# A helical minibinder against a ParE-like toxin domain

The site on this ParE-like toxin domain-containing protein from Alphaproteobacteria poses a mixed chemical problem. Aromatic and aliphatic side chains offer surface to bury, but lysines and arginines lie among them, so a binder must cover a greasy patch while accommodating nearby charge. The starting design, an 81-residue minibinder, meets it with two helices.

Target sequence: MREDSYWTAFDDLPRDIQKLAESNYKLWKEKPSHASLRFKQIHPSKPIFSFRVGLRHRTVGVQTPDENLVWFWIGSFEQYKDTINE

Starting binder: MKNLKKSKGGKFTKKEILKEEKEFSKIFKKKIKKLKKELKEAKKNKNVSKKELKAMKMKLLKVIAMFYAMKEVNQDRLEAA

A model of the two together, with the target as the first chain:
Amino acid sequence: MREDSYWTAFDDLPRDIQKLAESNYKLWKEKPSHASLRFKQIHPSKPIFSFRVGLRHRTVGVQTPDENLVWFWIGSFEQYKDTINE
Amino acid sequence: MKNLKKSKGGKFTKKEILKEEKEFSKIFKKKIKKLKKELKEAKKNKNVSKKELKAMKMKLLKVIAMFYAMKEVNQDRLEAA
């Protein structure tokens, strides 16, 4: 499931990254273990997950108590800095 | 705003990658500290509902998540550099 905040961040991505994000999201839904995604828990204890969108971008999510993954953001360093400062 | 526009295609040196991580970490740590303080004060306030507390906890979790995601990006970049 992708939240509104994901789509706001998605709209700011370069078009080639937008295409890759959609391709990788579909792949994650079909085969989350696919090596190109490197889908994993990224915090040692918190239910925080990510998968790759190229070298510099990640799709970021949290797992809710009902075990659903909610993808709330996508971006790189540049977009993190813009998100925080605004 | 900081100018992070560098050459495309990962021409960043290890030194530049570490500088970006330090700068990025400073920004996120400040925001995380602020949100933790707000949550602490909200927990003491009887007028803050359980639903509001849950929303505040989720907001904090999401900022932590973004911080950890970018730390992983930088670790991968350093290994490739």
């Amino acid at each position: 499931m992708r939240e509104d905040s994901y789509w706001t961040a998605f709209d700011d991505l370069p078009r080639d990254i937008q295409k890759l994000a959609e391709s990788n999201y579909k792949l994650w839904k079909e085969k989350p273990s696919h090596a190109s995604l490197r889908f994993k828990q990224i915090h040692p204890s918190k239910p925080i997950f990510s998968f790759r969108v190229g070298l510099r971008h990640r799709t970021v999510g949290v797992q809710t108590p009902d075990e659903n993954l909610v993808w709330f953001w996508i971006g790189s360093f540049e977009q993190y800095k813009d998100t925080i400062n605004e | 705003m900081k100018n992070l526009k560098k050459s495309k295609g990962g021409k960043f040196t290890k030194k530049e990658i570490l500088k970006e991580e330090k700068e990025f970490s400073k920004i996120f740590k400040k925001k995380i500290k602020k949100l933790k303080k707000e949550l602490k004060e909200a927990k003491k306030n009887k007028n803050v509902s359980k639903k509001e507390l849950k929303a505040m906890k989720m907001k904090l979790l999401k900022v932590i998540a973004m911080f950890y995601a970018m730390k992983e990006v930088n670790q991968d970049r350093l290994e490739a550099a």

All structures here are computed, and every gain, loss or tie is likewise an estimate from computation, with nothing measured. Each candidate is compared with the parent, the best design at that point, which stays in place unless a candidate improves on it. Mutations always refer to the binder.

## The nonpolar faces of the helices

The first candidate makes A69L in the second helix, where alanine touches only the target's Val60. The variant is predicted to gain affinity and becomes the parent. Leu69 keeps that contact and reaches the target's Arg58, Trp73 and Tyr80, probably filling space that a methyl group leaves empty. Elsewhere, binder Lys31 gains a hydrogen bond to the backbone of target Ile84, while binder Met70 leaves target Phe77.

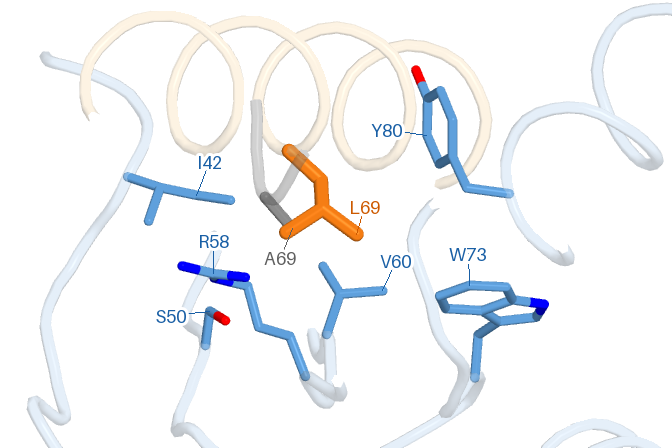
A69L, with the old side chain in gray, the new one in orange, and target residues including Arg58, Val60, Trp73 and Tyr80 in blue. Each close-up shows one of several predicted models, with close polar atoms joined by dashes; a bond that most other predictions lack is treated as absent in the text.

Next comes A65L, one turn away, where alanine rests on the target's Ile48 and Phe72. Modelled binding is greatly diminished. Leucine finds no new partners, and binder Met58 and Leu61 lose packing against the target. This spot appears to be full already, so added bulk may prop the helix away.

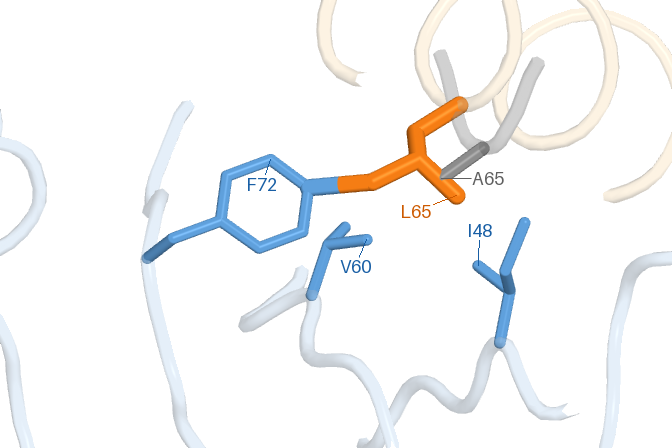
A65L with target Ile48, Val60 and Phe72.

In the first helix, F24V shrinks a ring that lies against the target's Phe77, Lys81 and Ile84. The substitution is about neutral for predicted affinity. Valine retains only Ile84, while binder Ile64 picks up target Ile48. The ring's wider reach seems dispensable in this parent.

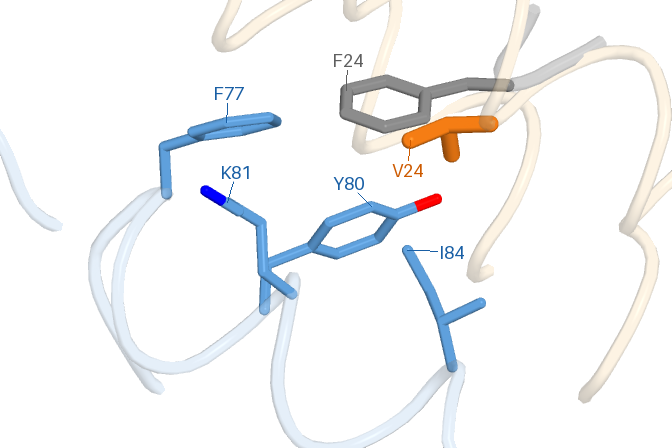
F24V with target Phe77, Tyr80, Lys81 and Ile84.

## Charged and aromatic positions along the second helix

K62R, F67H and E72Q arrive together. In the parent, Lys62 pairs with target Glu3 and touches Phe72, Phe67 grazes target Tyr80, and Glu72 pairs with target Lys40 beside Ile42. The set weakens computed affinity. Arg62 and His67 reproduce the old contacts, but Gln72 trades the salt bridge for a hydrogen bond and also touches target Arg58. Losing an acid near basic residues is a plausible cost, though it is not tested alone.

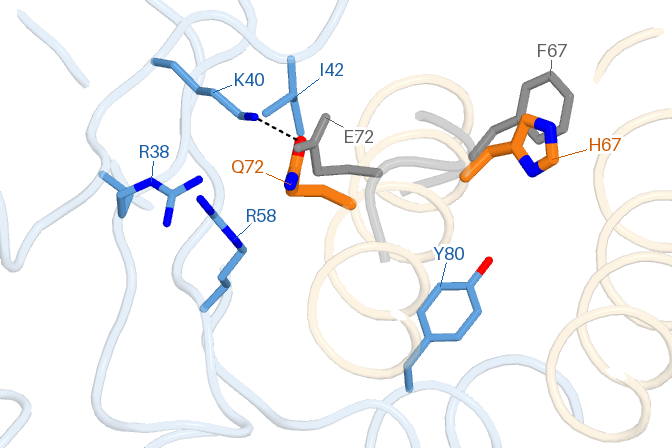
E72Q and F67H with target Lys40, Ile42, Arg58 and Tyr80.

Another candidate combines K62Q, Y68N and E72R, replacing the partners of target Glu3 and Lys40 along with a tyrosine that covers target Ile42, His43 and Pro44. It is expected to lose much of its affinity. The binder adopts a different pose, with Gln62 at target Trp73 and Thr83, Arg72 paired with target Glu3, and Asn68 lacking a stable partner. Removing the ring while reversing a charge may undermine the original placement.

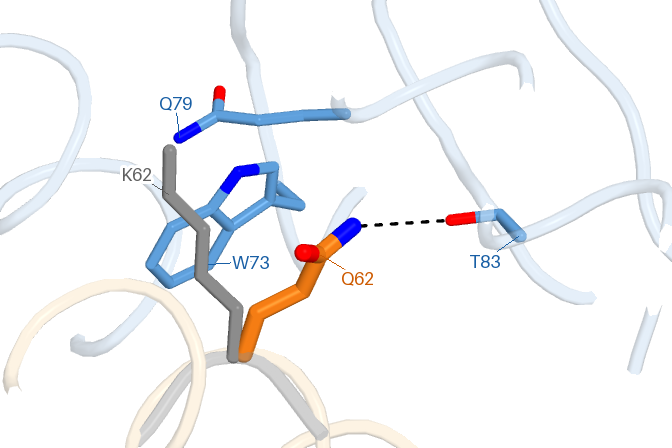
K62Q with target Trp73, Gln79 and Thr83, the old binder laid onto the new pose.

K62R is then examined with Y68M and D76K. Besides Lys62 at target Glu3 and Tyr68 on the Ile42 loop, this alters an aspartate that bridges the target's Arg52 and Arg58. Predicted binding is diminished. Arg62 keeps its partners, Met68 misses target Pro44, and Lys76 puts positive charge near target Arg52. Repulsion in place of attraction is the likeliest explanation, although the mutations cannot be separated.

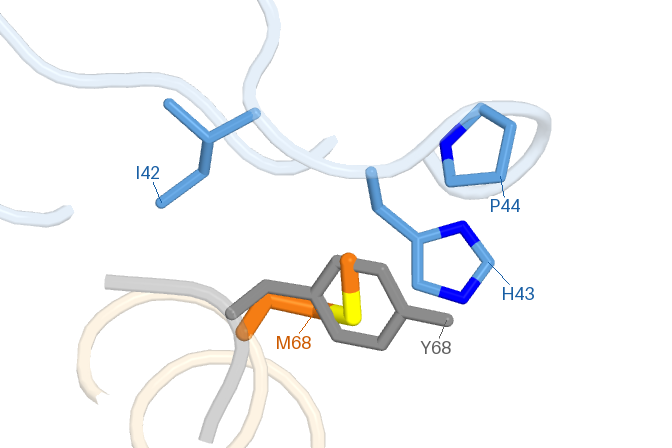
Y68M with target Ile42, His43 and Pro44.

F24L, I64T and M66F span both helices. Phe24 meets the target helix around Lys81, Ile64 lies on target Lys46, and Met66 contacts target Phe72, Trp73, Tyr80 and Thr83, with a backbone hydrogen bond to Tyr80. The combination leaves computed affinity about level. Leu24 and Thr64 only brush the target, and Phe66 keeps the old partners except Tyr80. Each change may be mild here, or their effects may offset one another.

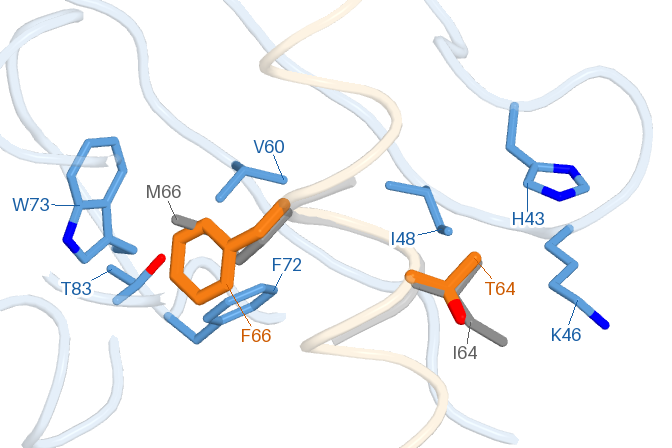
M66F and I64T with target residues including Lys46, Ile48, Phe72, Trp73 and Thr83.

## The loop from Ile42 to Lys46 and the adjoining strands

I64E places an acid where isoleucine leans on the target's Lys46. Predicted affinity stays much as it is. Glu64 preserves the packing and adds a salt bridge to that lysine, and binder Glu20 pairs with target Lys81. Such pairs may earn little because the charges are already well served by water.

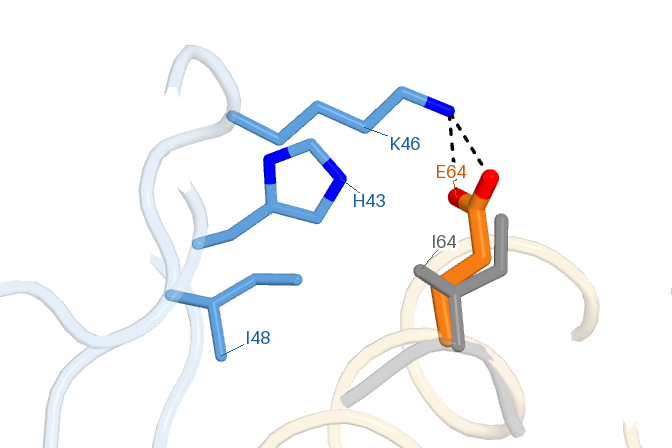
I64E with target His43, Lys46 and Ile48.

K31Y, A65M and D76R replace, respectively, the hydrogen bond donor to target Ile84, the alanine on target Ile48 and Phe72, and the acid at target Arg52 and Arg58. The variant is predicted to lose affinity heavily. No reliable pose emerges, so new contacts cannot be read. Crowding at 65 and charge reversal at 76 would both fit earlier results, but neither is established as the cause.

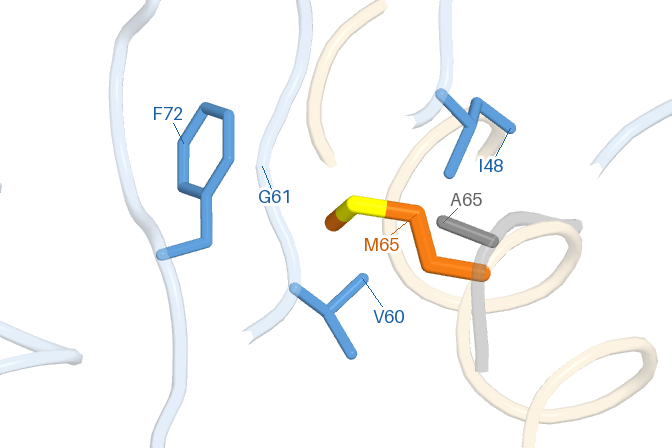
A65M with target Ile48, Val60, Gly61 and Phe72.

Y68H puts a smaller ring where tyrosine spans the target's Ile42, His43 and Pro44. Modelled binding is essentially unaffected. His68 touches only His43, and binder Lys31 loses its hydrogen bond. Full coverage of this loop appears unnecessary.

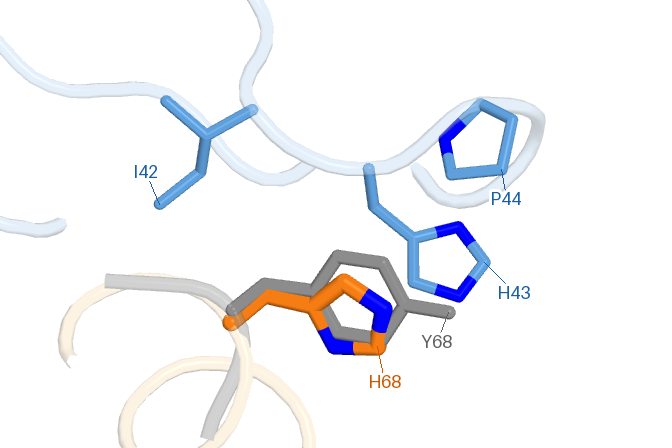
Y68H with target Ile42, His43 and Pro44.

## The rim of the site

N3F, K31D and K62H alter a loop asparagine with no lasting target contact, the lysine bonded to target Ile84, and the lysine at target Glu3 and Phe72. Together they enhance predicted affinity, and this candidate becomes the parent.

Phe3 settles on target Asn85, Asp31 has no stable partner, and His62 keeps target Phe72 without the salt bridge. Binder Glu20 now pairs with target Lys81 and binder Phe28 reaches target Phe77, while binder Ile27, Met58 and Leu61 give up some packing. Added burial or less positive charge facing a basic site could explain the gain, but no single mutation can claim it.

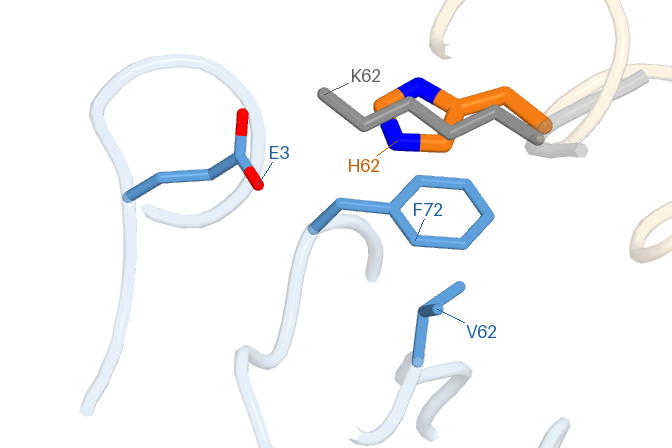
K62H with target Glu3, Val62 and Phe72.

## The aromatic centre and its flanks

On the new parent, I64E, M66F and E72D are combined. Ile64 lies on target Lys46, Glu72 meets target Lys40 and Ile42, and Met66 now spans target Val60, Phe72, Trp73, Phe77 and Tyr80. Computed affinity weakens sharply. Both acids form salt bridges with their neighbouring lysines, but the pose shifts, and Phe66 exchanges target Val60 and Phe77 for Thr83. The charge pairs apparently cannot make up for an altered fit.

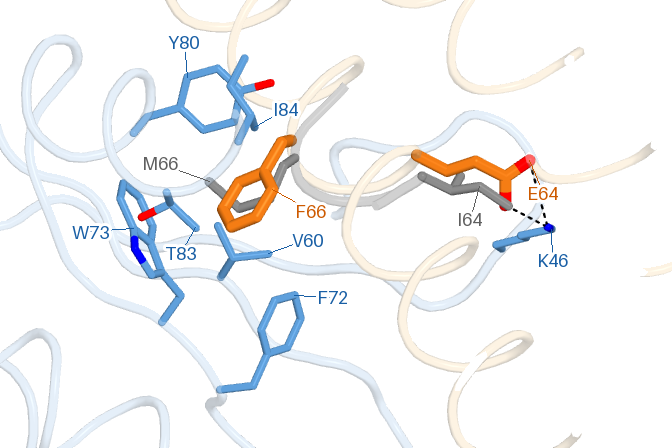
M66F and I64E with target residues including Lys46, Phe72, Trp73, Tyr80 and Thr83.

K43E, M66F and Y68A change a lysine with no steady target partner, the central methionine, and the tyrosine on target Ile42, His43 and Pro44. This variant is expected to lose affinity. Glu43 stays unengaged, Phe66 again misses target Val60 and Phe77, and Ala68 loses target Pro44. Thinner packing at either of the latter positions could be responsible.

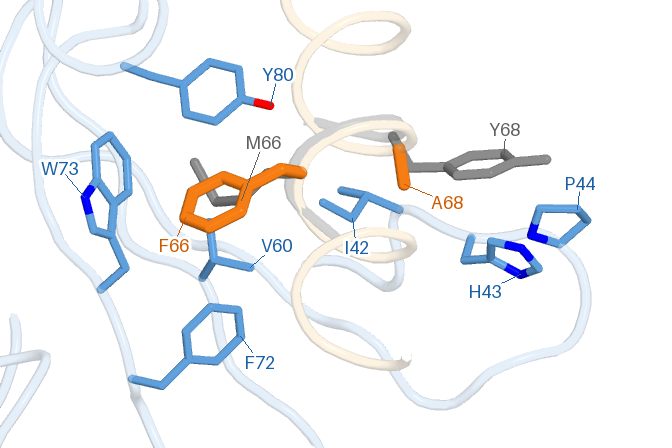
M66F and Y68A with target residues including Ile42, His43, Phe72, Trp73 and Tyr80.

F28W, L61W and L69W enlarge Phe28 on target Phe77, Tyr80 and Ile84, Leu61 on target Ile48 and Val62, and Leu69 on target Arg58, Val60, Trp73 and Phe77. Predicted binding is severely diminished. Trp28 hydrogen-bonds to Tyr80 but leaves Phe77, Trp61 swaps Ile48 for Pro47, and Trp69 extends to the target's Gly75, Ser76 and Tyr80. Binder Met66 and Met70 both lose Phe77, suggesting that the large rings displace their neighbours.

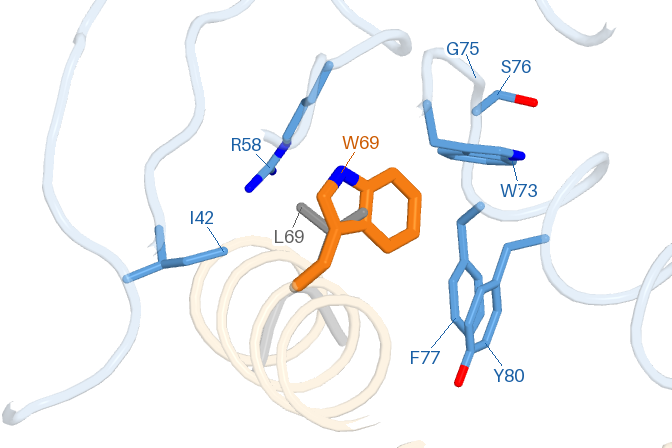
L69W with target residues including Arg58, Trp73, Gly75, Ser76, Phe77 and Tyr80.

M66F on its own replaces the methionine lying between target Val60 and the surrounding aromatic rings. The substitution greatly reduces predicted affinity. Phe66 gains target Thr83, Ile84 and a backbone hydrogen bond to Tyr80, but loses Val60 and Phe77. Binder Phe28 and Leu69 also leave Phe77.

A rigid ring seems unable to follow the space that flexible methionine fills in this parent. The cost depends on context, since M66F is tolerated alongside F24L and I64T in the earlier parent, where Met66 touches neither Val60 nor Phe77.

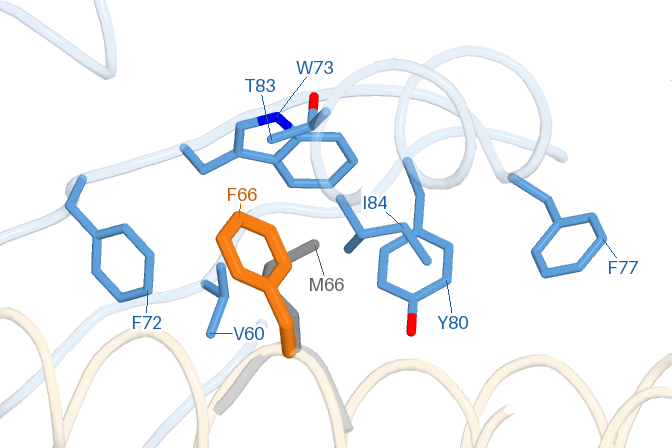
M66F with target Val60, Phe72, Trp73, Phe77, Tyr80, Thr83 and Ile84.

I64D, M66K and D76E alter the isoleucine on target Lys46, the same central methionine, and the aspartate at target Arg52 and Arg58. Computed affinity falls steeply. Asp64 bonds to target His43 and Lys46, and Glu76 preserves the arginine bridges, but Lys66 retains only target Trp73 and Tyr80. A charge in the nonpolar centre is the leading suspect, though it is not isolated.

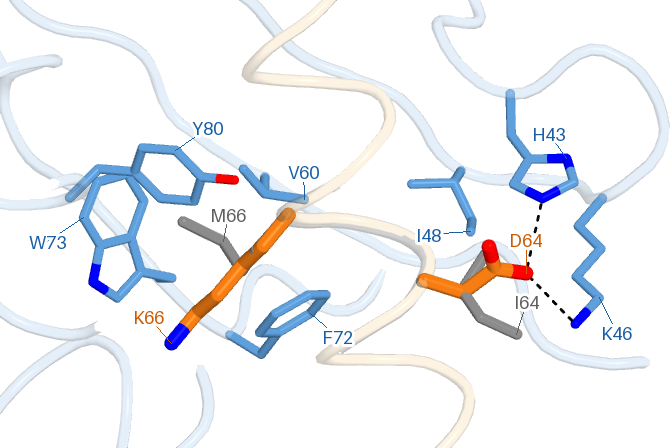
M66K and I64D with target residues including His43, Lys46, Trp73 and Tyr80.

M1F, M70I and E72D replace a terminal methionine that skims target Asn85, a methionine on target Phe77, and the glutamate at target Lys40 and Ile42. The variant is predicted to lose affinity. Phe1 reaches target Ile84, Ile70 adds target Tyr80, and Asp72 keeps its salt bridge. However, binder Phe28, Met66 and Leu69 all lose Phe77, so the local gains may come at the expense of central packing.

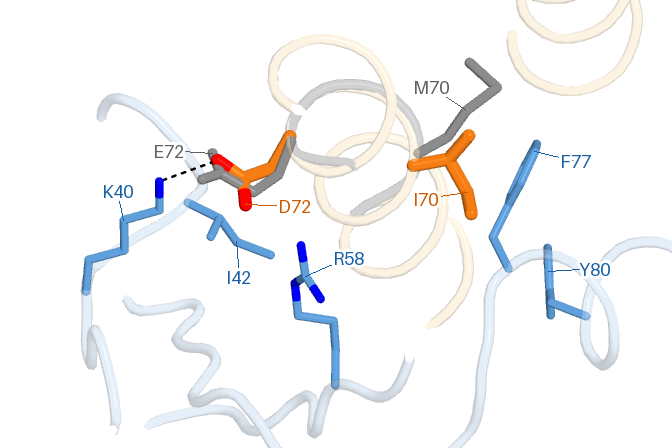
E72D and M70I with target Lys40, Ile42, Arg58, Phe77 and Tyr80.

## What the site asks of a binder

The best design carries A69L together with N3F, K31D and K62H. It has a confidently modelled interface and is predicted to bind far better than the starting design.

Final binder: MKFLKKSKGGKFTKKEILKEEKEFSKIFKKDIKKLKKELKEAKKNKNVSKKELKAMKMKLLHVIAMFYLMKEVNQDRLEAA

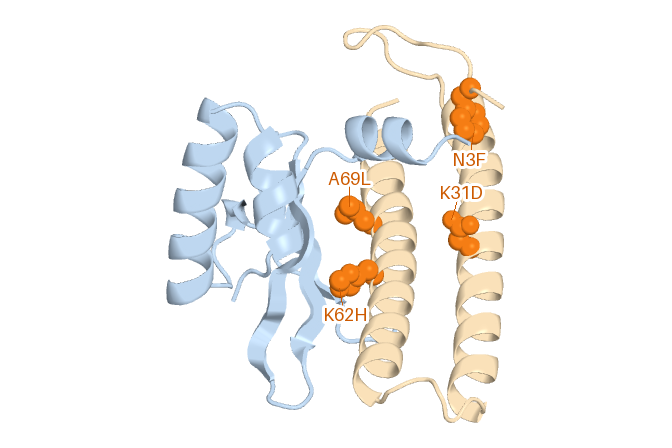
The whole final complex, with the target in pale blue, the binder in pale orange and side chains that differ from the start as orange spheres.

The predictions favor a closely fitted nonpolar face on the binder's second helix: alanine at 65 against target Ile48 and Phe72, flexible methionine at 66 among the aromatic rings, and leucine at 69 over target Val60 and Trp73. Binder Leu61, Met70 and Phe28 extend this surface. In the final parent, several candidates with weaker predicted binding loosen the packing around target Phe77.

At the edge, the predictions favor keeping binder Glu72 opposite target Lys40 and Asp76 opposite target Arg52 and Arg58, although that evidence comes from combined mutations. Phe3, Asp31 and His62 are supported only as a set. Positions 24, 64 and 68 are more forgiving, accepting valine, glutamate and histidine respectively in the earlier parent, without predicted gain.

The changes to avoid are added bulk at 65, a ring or a charge at 66 in the final arrangement, several tryptophans crowded into the interface, and positive side chains at 72 or 76. An extra salt bridge or a wider spread of contacts is not expected to help if it disturbs the fit at the centre.